Mutating a nanobody against a DUF4404 protein

The target is a DUF4404 domain-containing protein from Oceanospirillaceae, and this sequence may be one domain of it.

Target: MTDLLAELEQTLAQLEIIRDSVAVPDAQLIRQISDLYDQQQRLLESEISAQTSQYQQAAQAMKEAAAKARSEAEAISDVAGLINTVASALEAVEGLLG

Starting nanobody: QVQLVESGGSLVQPGGSLRLSCAASGRTSSLGAMGWFRQAPGKEREFVAAINLLDGDTNYADSAKGRFTLSRDNTKNTVYLQMNSLKPDDTAVYYCAAALYYYYNYDESKVKYWGQGTQVTVSS

Backbone model:
Amino acid sequence: MTDLLAELEQTLAQLEIIRDSVAVPDAQLIRQISDLYDQQQRLLESEISAQTSQYQQAAQAMKEAAAKARSEAEAISDVAGLINTVASALEAVEGLLG
Amino acid sequence: QVQLVESGGSLVQPGGSLRLSCAASGRTSSLGAMGWFRQAPGKEREFVAAINLLDGDTNYADSAKGRFTLSRDNTKNTVYLQMNSLKPDDTAVYYCAAALYYYYNYDESKVKYWGQGTQVTVSS
Repeated sequence: MTDLLAELEQTLAQLEIIRDSVAVPDAQLIRQISDLYDQQQRLLESEISAQTSQYQQAAQAMKEAAAKARSEAEAISDVAGLINTVASALEAVEGLLG
Repeated sequence: QVQLVESGGSLVQPGGSLRLSCAASGRTSSLGAMGWFRQAPGKEREFVAAINLLDGDTNYADSAKGRFTLSRDNTKNTVYLQMNSLKPDDTAVYYCAAALYYYYNYDESKVKYWGQGTQVTVSS
């Protein structure tokens, strides 16, 4: 069972490590961090059932984003892939928050 | 919600040039990217070019590189596709596309809003 808020929190933590590890962070990464904080707040204020397939799809997408971010935080090698994976997770959660 | 309106499609000779325009209206502040796809007869719709609305970075399909240039106006509500050295293979309906987020590897699944399309025909 995948916890969307937990995965989102992990994604944020890893992205902030990546942002802080470079002198000039990618502008898209900075926007994604801001958007994830906005989604976190909106999720905390919402009553969304974890039983729905839409929730589980968003949670899975965020789990994949967290895993990619963790890998990149250890050794940055594929910033474009990271941006794409996080963008997909953001879109899935945005669809859930409707 | 966002509406996209294309213009500029025409009949041109091989080697000629065209400039396509796409104007976005509505809740355009939600957009992270705009660009172009095209669909030739009997083929799947394919990516042509996209611009990151946050930083202005552009990305092009291999078939467009060196010949097409994507740009935007100062308001970031209109994008232009300047197409030079046109070939018959460029004949297609060109669709303006917009997405909430910028992706480095675009396909149709990442597009949130589509225009109606504008026909470009390259023929002698």

The site is mostly helical, taking in the target's Ala27 and Arg31 and a stretch from Ala80 to just beyond Glu91. At the start, the binder's Leu54 in CDR2 faces the former, while Tyr101, Tyr103 and Tyr104 in CDR3 lie along the latter. Residues are numbered sequentially along each chain, not by an antibody scheme.

All structures and outcomes here are computed, and none is measured. Each variant mutates the binder and is compared with the best design so far.

What does Y103D do? This CDR3 tyrosine rests against the target's Asn84 and Ala87 and hydrogen-bonds to Glu91 and the Ala87 backbone.

Prediction: Binding is greatly reduced, and the model cannot place the nanobody reliably. Aspartate probably lacks the reach for those bonds, and it brings negative charge near the target's Glu91.

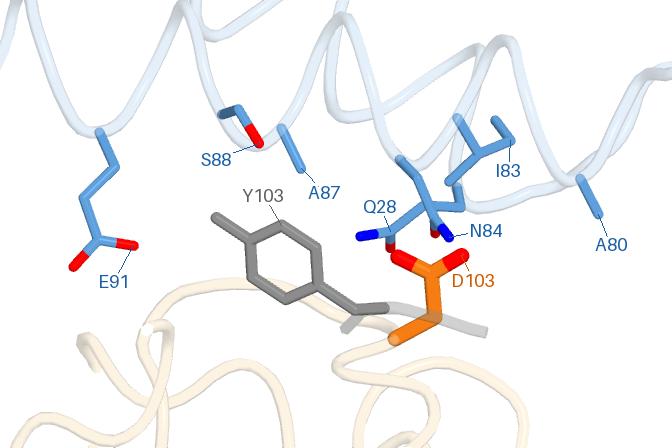
Y103D overlaid on the earlier pose near the target's Asn84, Ala87 and Glu91, with the old side chain gray, the new one orange and target residues blue. Dashes in these pictures mark polar contacts in a single prediction; the description keeps to bonds found in a majority of the models.

How does Y103T fare? It puts a small, uncharged side chain in place of the same tyrosine, facing the target's Ala87 and Glu91.

Prediction: The variant comes out far behind, with no dependable binding mode. Threonine keeps a hydroxyl but holds it close to the backbone, probably too far from the tyrosine's partners.

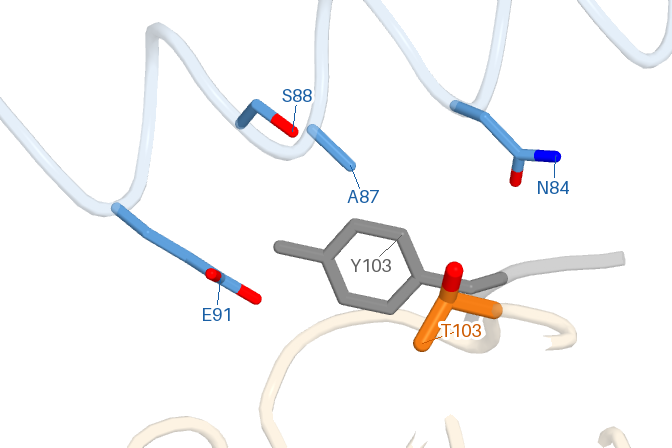
Y103T with the target's Asn84, Ala87, Ser88 and Glu91.

What follows from G32D? The binder's Gly32, in CDR1, only grazes the target's Arg31.

Prediction: Binding is greatly improved. Asp32 forms a salt bridge with Arg31, which likely outweighs its closeness to the target's negative Asp35. The binder's Asn52 gains a hydrogen bond to Gln28, and its Tyr101 now packs and hydrogen-bonds with Glu94. The binder's Leu54 leaves Ala27, and its Asp55 is no longer near the like-charged Asp26. G32D is carried forward.

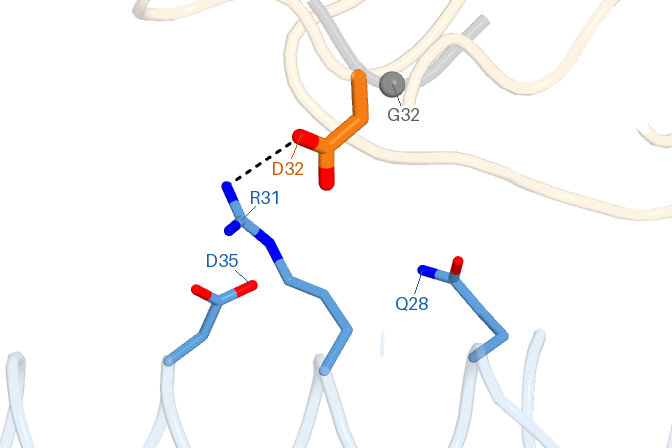
G32D with the target's Gln28, Arg31 and Asp35.

What happens with Y104K? This CDR3 tyrosine lies against the target's Ala80 and Ile83, and its backbone hydrogen-bonds to Asn84.

Prediction: The calculation strongly disfavors it. Lysine touches all of these residues and keeps the backbone bond, but the binder's Tyr101 loses its bond to Glu94 and its Asn105 stops packing with Asn84. A flexible, charged chain may cover this nonpolar patch less well than a ring.

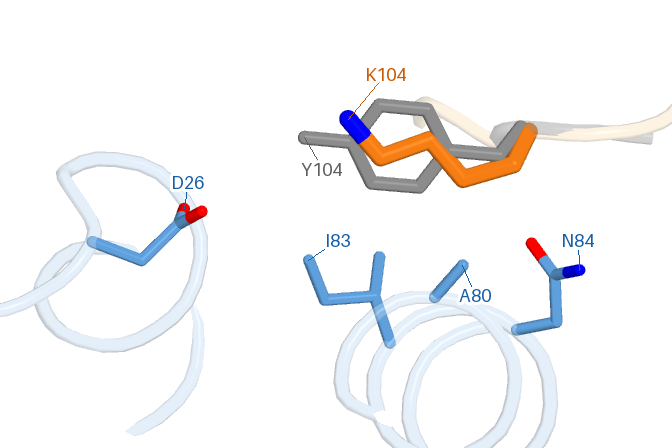
Y104K with the target's Asp26, Ala80, Ile83 and Asn84.

And Y104N? A short amide replaces the ring covering the target's Ala80 and Ile83.

Prediction: Binding is reduced. Asn104 keeps the backbone bond to Asn84 and adds a hydrogen bond to the Ala80 backbone, but gives up the packing. The binder's Leu54 returns to Ala27, while its Asn105 loses hold of Asn84. The new bond may partly offset the lost nonpolar contact.

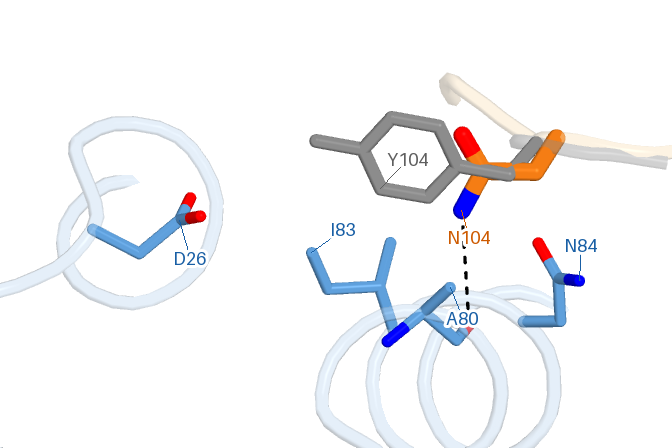
Y104N with the target's Asp26, Ala80, Ile83 and Asn84.

What is the effect of Y103N? The binder's Tyr103 now touches the target's Asn84, Ala87 and Ser88, and still bonds to Glu91 and the Ala87 backbone.

Prediction: The mutation is very harmful, and the placement of the nanobody becomes uncertain. Asparagine can donate hydrogen bonds but is probably too short to span this stretch of helix.

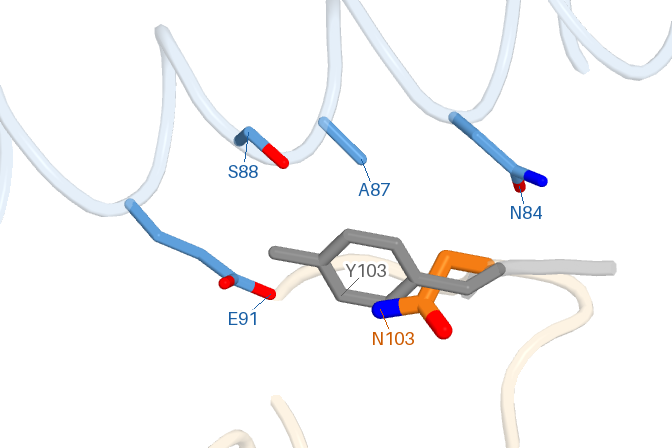
Y103N with the target's Asn84, Ala87, Ser88 and Glu91.

Where does D55L land? The binder's Asp55, in CDR2, makes only glancing contact with the target's Ala27.

Prediction: It lands far behind. Leu55 packs against Ala27, and the binder's Tyr103 gains a bond to the Ser88 backbone, but its Leu54 loses Arg31 and its Asn105 loses packing with Asn84. These exchanges do not clearly explain so large a drop.

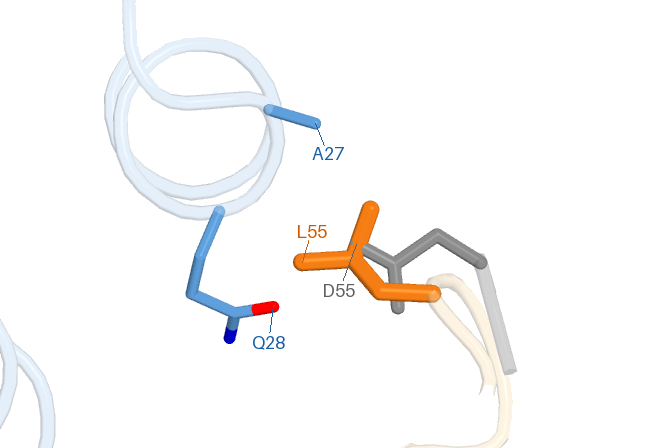
D55L with the target's Ala27 and Gln28.

What about Y104I? A branched hydrocarbon replaces the tyrosine on the target's Ala80 and Ile83.

Prediction: Binding is sharply reduced, and no trustworthy complex emerges. Being nonpolar is apparently not enough here, and the ring's broad, flat shape may matter.

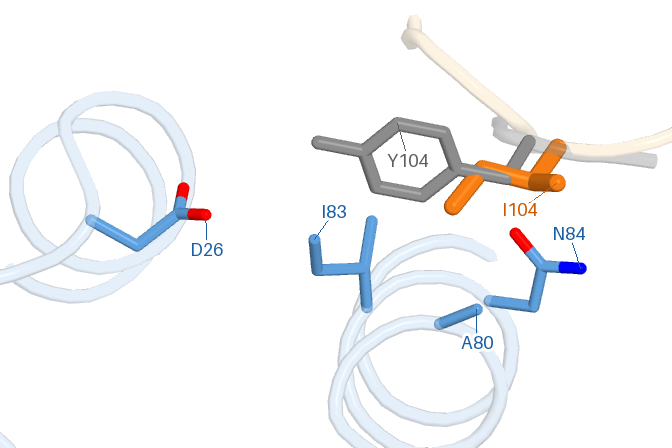
Y104I with the target's Asp26, Ala80, Ile83 and Asn84.

What does Y101S do? This CDR3 tyrosine lies across the target's Leu90, Glu91 and Glu94 and hydrogen-bonds to Glu94.

Prediction: The change is very harmful, leaving the binding mode unresolved. Serine probably can neither cover Leu90 nor carry its hydroxyl out to Glu94.

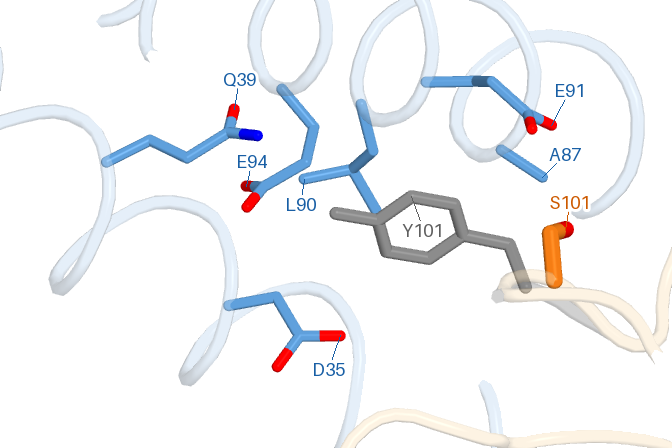
Y101S overlaid on the earlier pose near the target's Leu90, Glu91 and Glu94.

How does Y103W compare? It enlarges the aromatic side chain that sits on the target's Asn84, Ala87 and Ser88 and bonds to Glu91.

Prediction: It is strongly disfavored, and the model finds no convincing fit. Tryptophan may be too wide and rigid, with its hydrogen-bond donor poorly placed for Glu91.

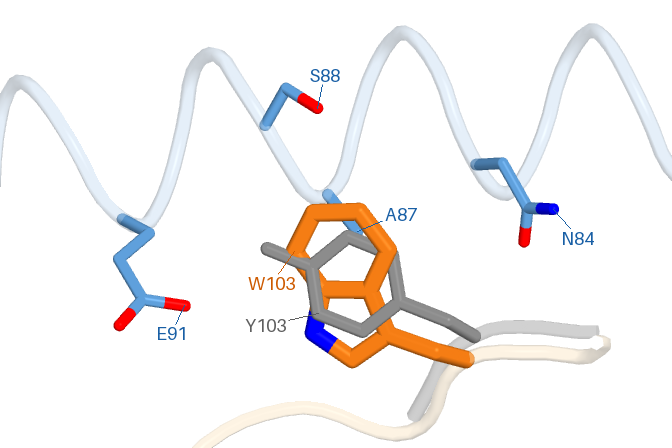
Y103W with the target's Asn84, Ala87, Ser88 and Glu91.

What comes of Y104R? A long, positive side chain replaces the ring against the target's Ala80 and Ile83.

Prediction: The variant falls far behind, without a reliable docked position. As with lysine, charge and flexibility seem poorly matched to these nonpolar residues.

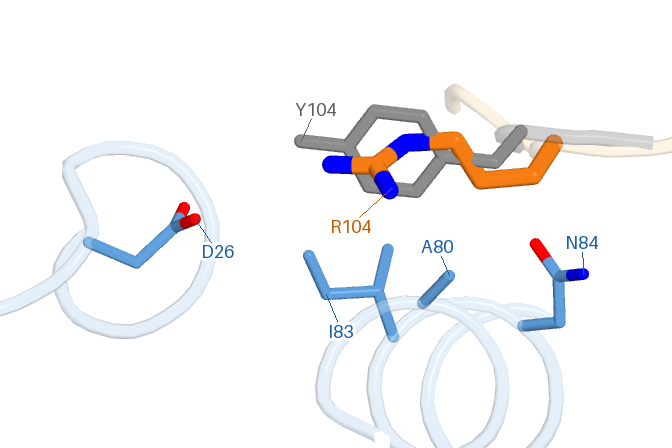
Y104R with the target's Asp26, Ala80, Ile83 and Asn84.

And Y104V? This puts a small, branched side chain where tyrosine meets the target's Ala80 and Ile83.

Prediction: Binding is much reduced. Valine touches Ala80, Ile83 and Asn84 and keeps the backbone bond, yet the binder's Asn105 loses both its hydrogen bond and its packing with Asn84. Valine may offer less surface than the ring and shift the neighboring loop.

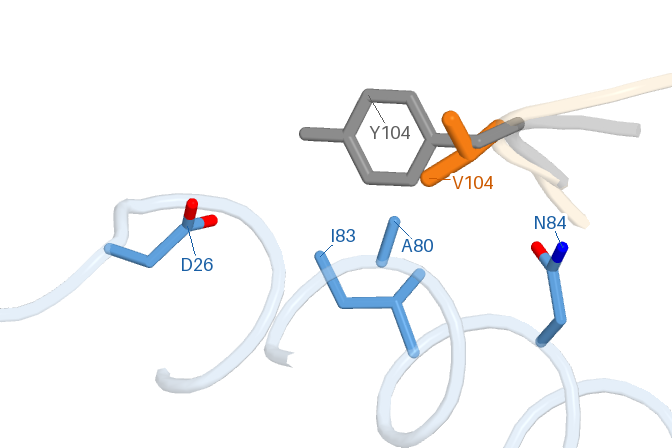
Y104V with the target's Asp26, Ala80, Ile83 and Asn84.

What happens with Y102W? The binder's Tyr102, in CDR3, just brushes the target's Gln28, Ile83 and Ala87.

Prediction: The mutation is helpful. Trp102 packs against Gln28, although the binder's Asn105 loses its hydrogen bond to Asn84. The larger ring probably fills space that tyrosine leaves open. Y102W is carried forward alongside G32D.

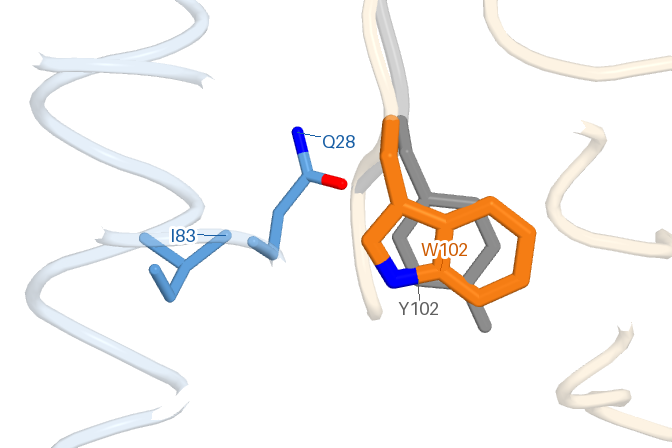
Y102W with the target's Gln28 and Ile83.

How does Y103D fare with Asp32 and Trp102 in the binder? Tyr103 here rests on the target's Ala87 and Ser88 and bonds to Glu91 and the Ala87 backbone.

Prediction: It again comes out far behind, with no settled pose. The mutations carried forward apparently cannot make up for a short acid near Glu91.

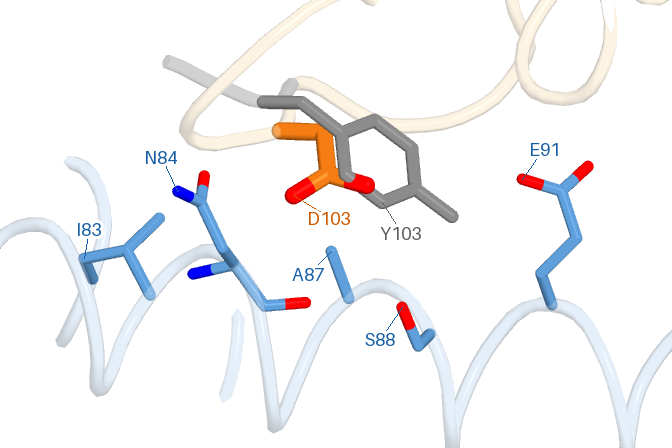
Y103D overlaid on the earlier pose near the target's Ala87, Ser88 and Glu91.

What about Y103M? A flexible, nonpolar chain replaces the tyrosine that bonds to the target's Ala87 and Glu91.

Prediction: Binding is reduced. Methionine packs against Asn84 and Ala87 but makes neither hydrogen bond. Elsewhere, the binder's Leu100 gains contact with Glu94 and its Tyr101 with Asp35. A long, slim chain seems to preserve packing, while the missing bonds likely account for the loss.

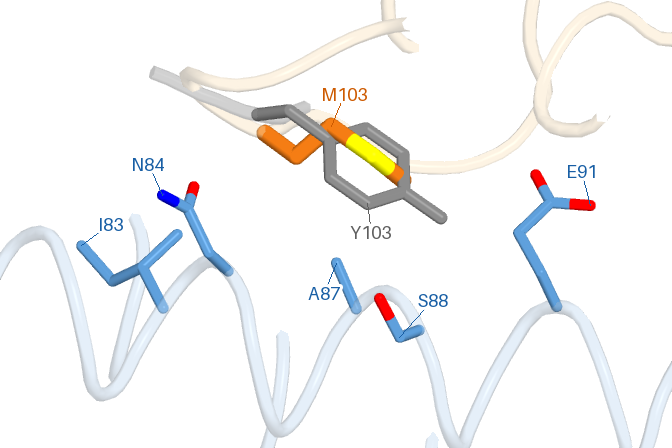
Y103M with the target's Asn84, Ala87, Ser88 and Glu91.

What is the effect of L100Y? The binder's Leu100, in CDR3, has only faint contact with the target's Glu91 and Glu94.

Prediction: The calculation strongly disfavors it and cannot position the nanobody with confidence. Such light contacts do not explain this, though the ring may crowd the interface or reshape CDR3.

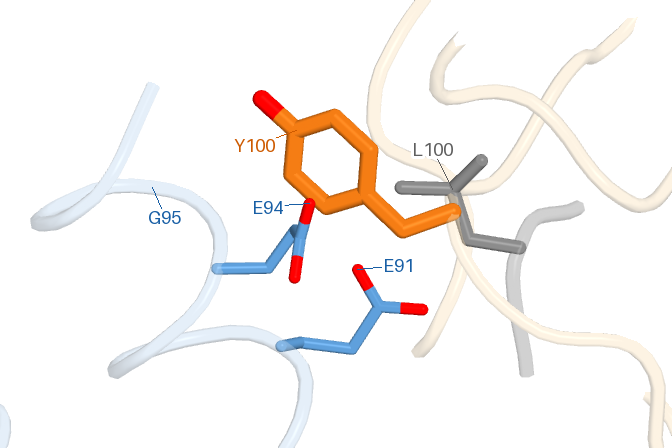
L100Y with the target's Glu91, Glu94 and Gly95.

Where does Y103R land? Arginine replaces the tyrosine that packs with the target's Ala87 and Ser88 and bonds to Glu91.

Prediction: Binding is essentially unchanged. Arg103 lies along Asn84 and Ala87, hydrogen-bonds to Ser88 and forms a salt bridge with Glu91, while the binder's Tyr101 gains contact with Asp35. Arginine seems to match tyrosine by combining reach, packing and a donor at the tip. With no clear gain, Tyr103 stays.

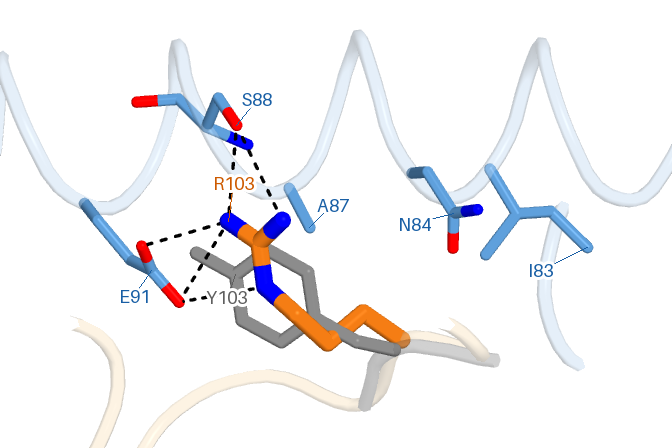
Y103R with the target's Asn84, Ala87, Ser88 and Glu91.

What does Y103E do? Glutamate takes the place of the tyrosine bonded to the target's Glu91 and Ala87 backbone.

Prediction: The mutation is very harmful, and no credible arrangement of the complex appears. Glutamate is longer than aspartate but likely repels Glu91 and has no hydrogen to donate.

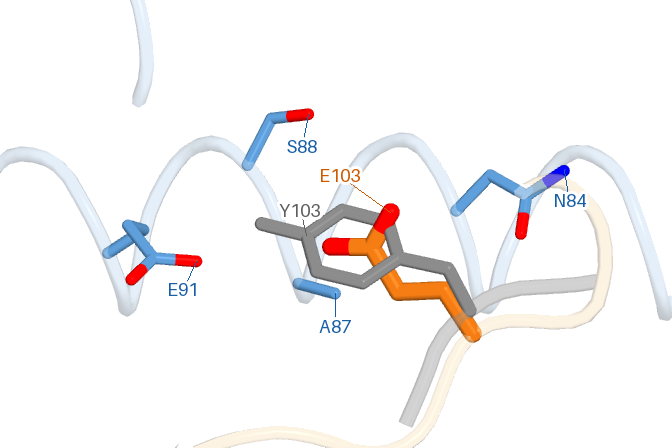
Y103E overlaid on the earlier pose near the target's Asn84, Ala87, Ser88 and Glu91.

The best design overall is G32D+Y102W. It comes out far ahead of the starting nanobody in the prediction, and its interface is modelled with confidence.

Final nanobody: QVQLVESGGSLVQPGGSLRLSCAASGRTSSLDAMGWFRQAPGKEREFVAAINLLDGDTNYADSAKGRFTLSRDNTKNTVYLQMNSLKPDDTAVYYCAAALYWYYNYDESKVKYWGQGTQVTVSS

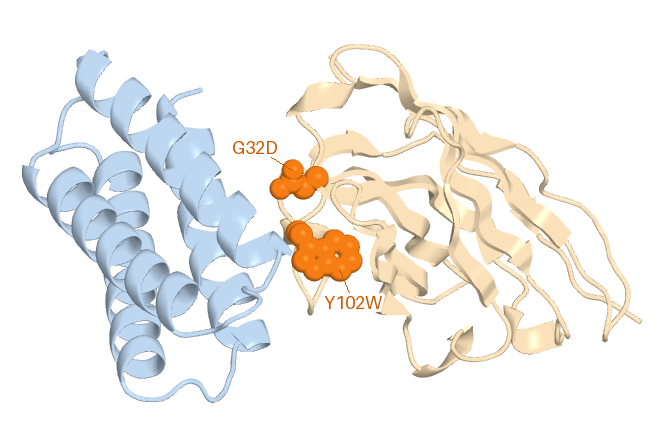
The whole final complex, with the target pale blue, the binder pale orange and the mutated side chains as orange spheres.

For this target, the predictions favor an aromatic CDR3 laid along the helix. Tyrosine at binder position 101 covers Leu90 and bonds to Glu94, and tyrosine at 104 covers Ala80 and Ile83 better than any replacement tried. Position 103 appears to need a long side chain that packs against Ala87 and donates a bond to Glu91, which tyrosine and arginine do about equally well.

Around the target's Gln28 and Arg31, the calculation favors tryptophan at binder position 102 against the glutamine and aspartate at 32 paired with the arginine. The binder's Asn52, Leu54 and Asn105 add contacts, though these positions are untested.

The predictions argue against acids, short polar residues or tryptophan at 103, and less strongly against methionine there. They also disfavor serine at 101, positive or small side chains at 104, tyrosine at 100 and leucine at 55.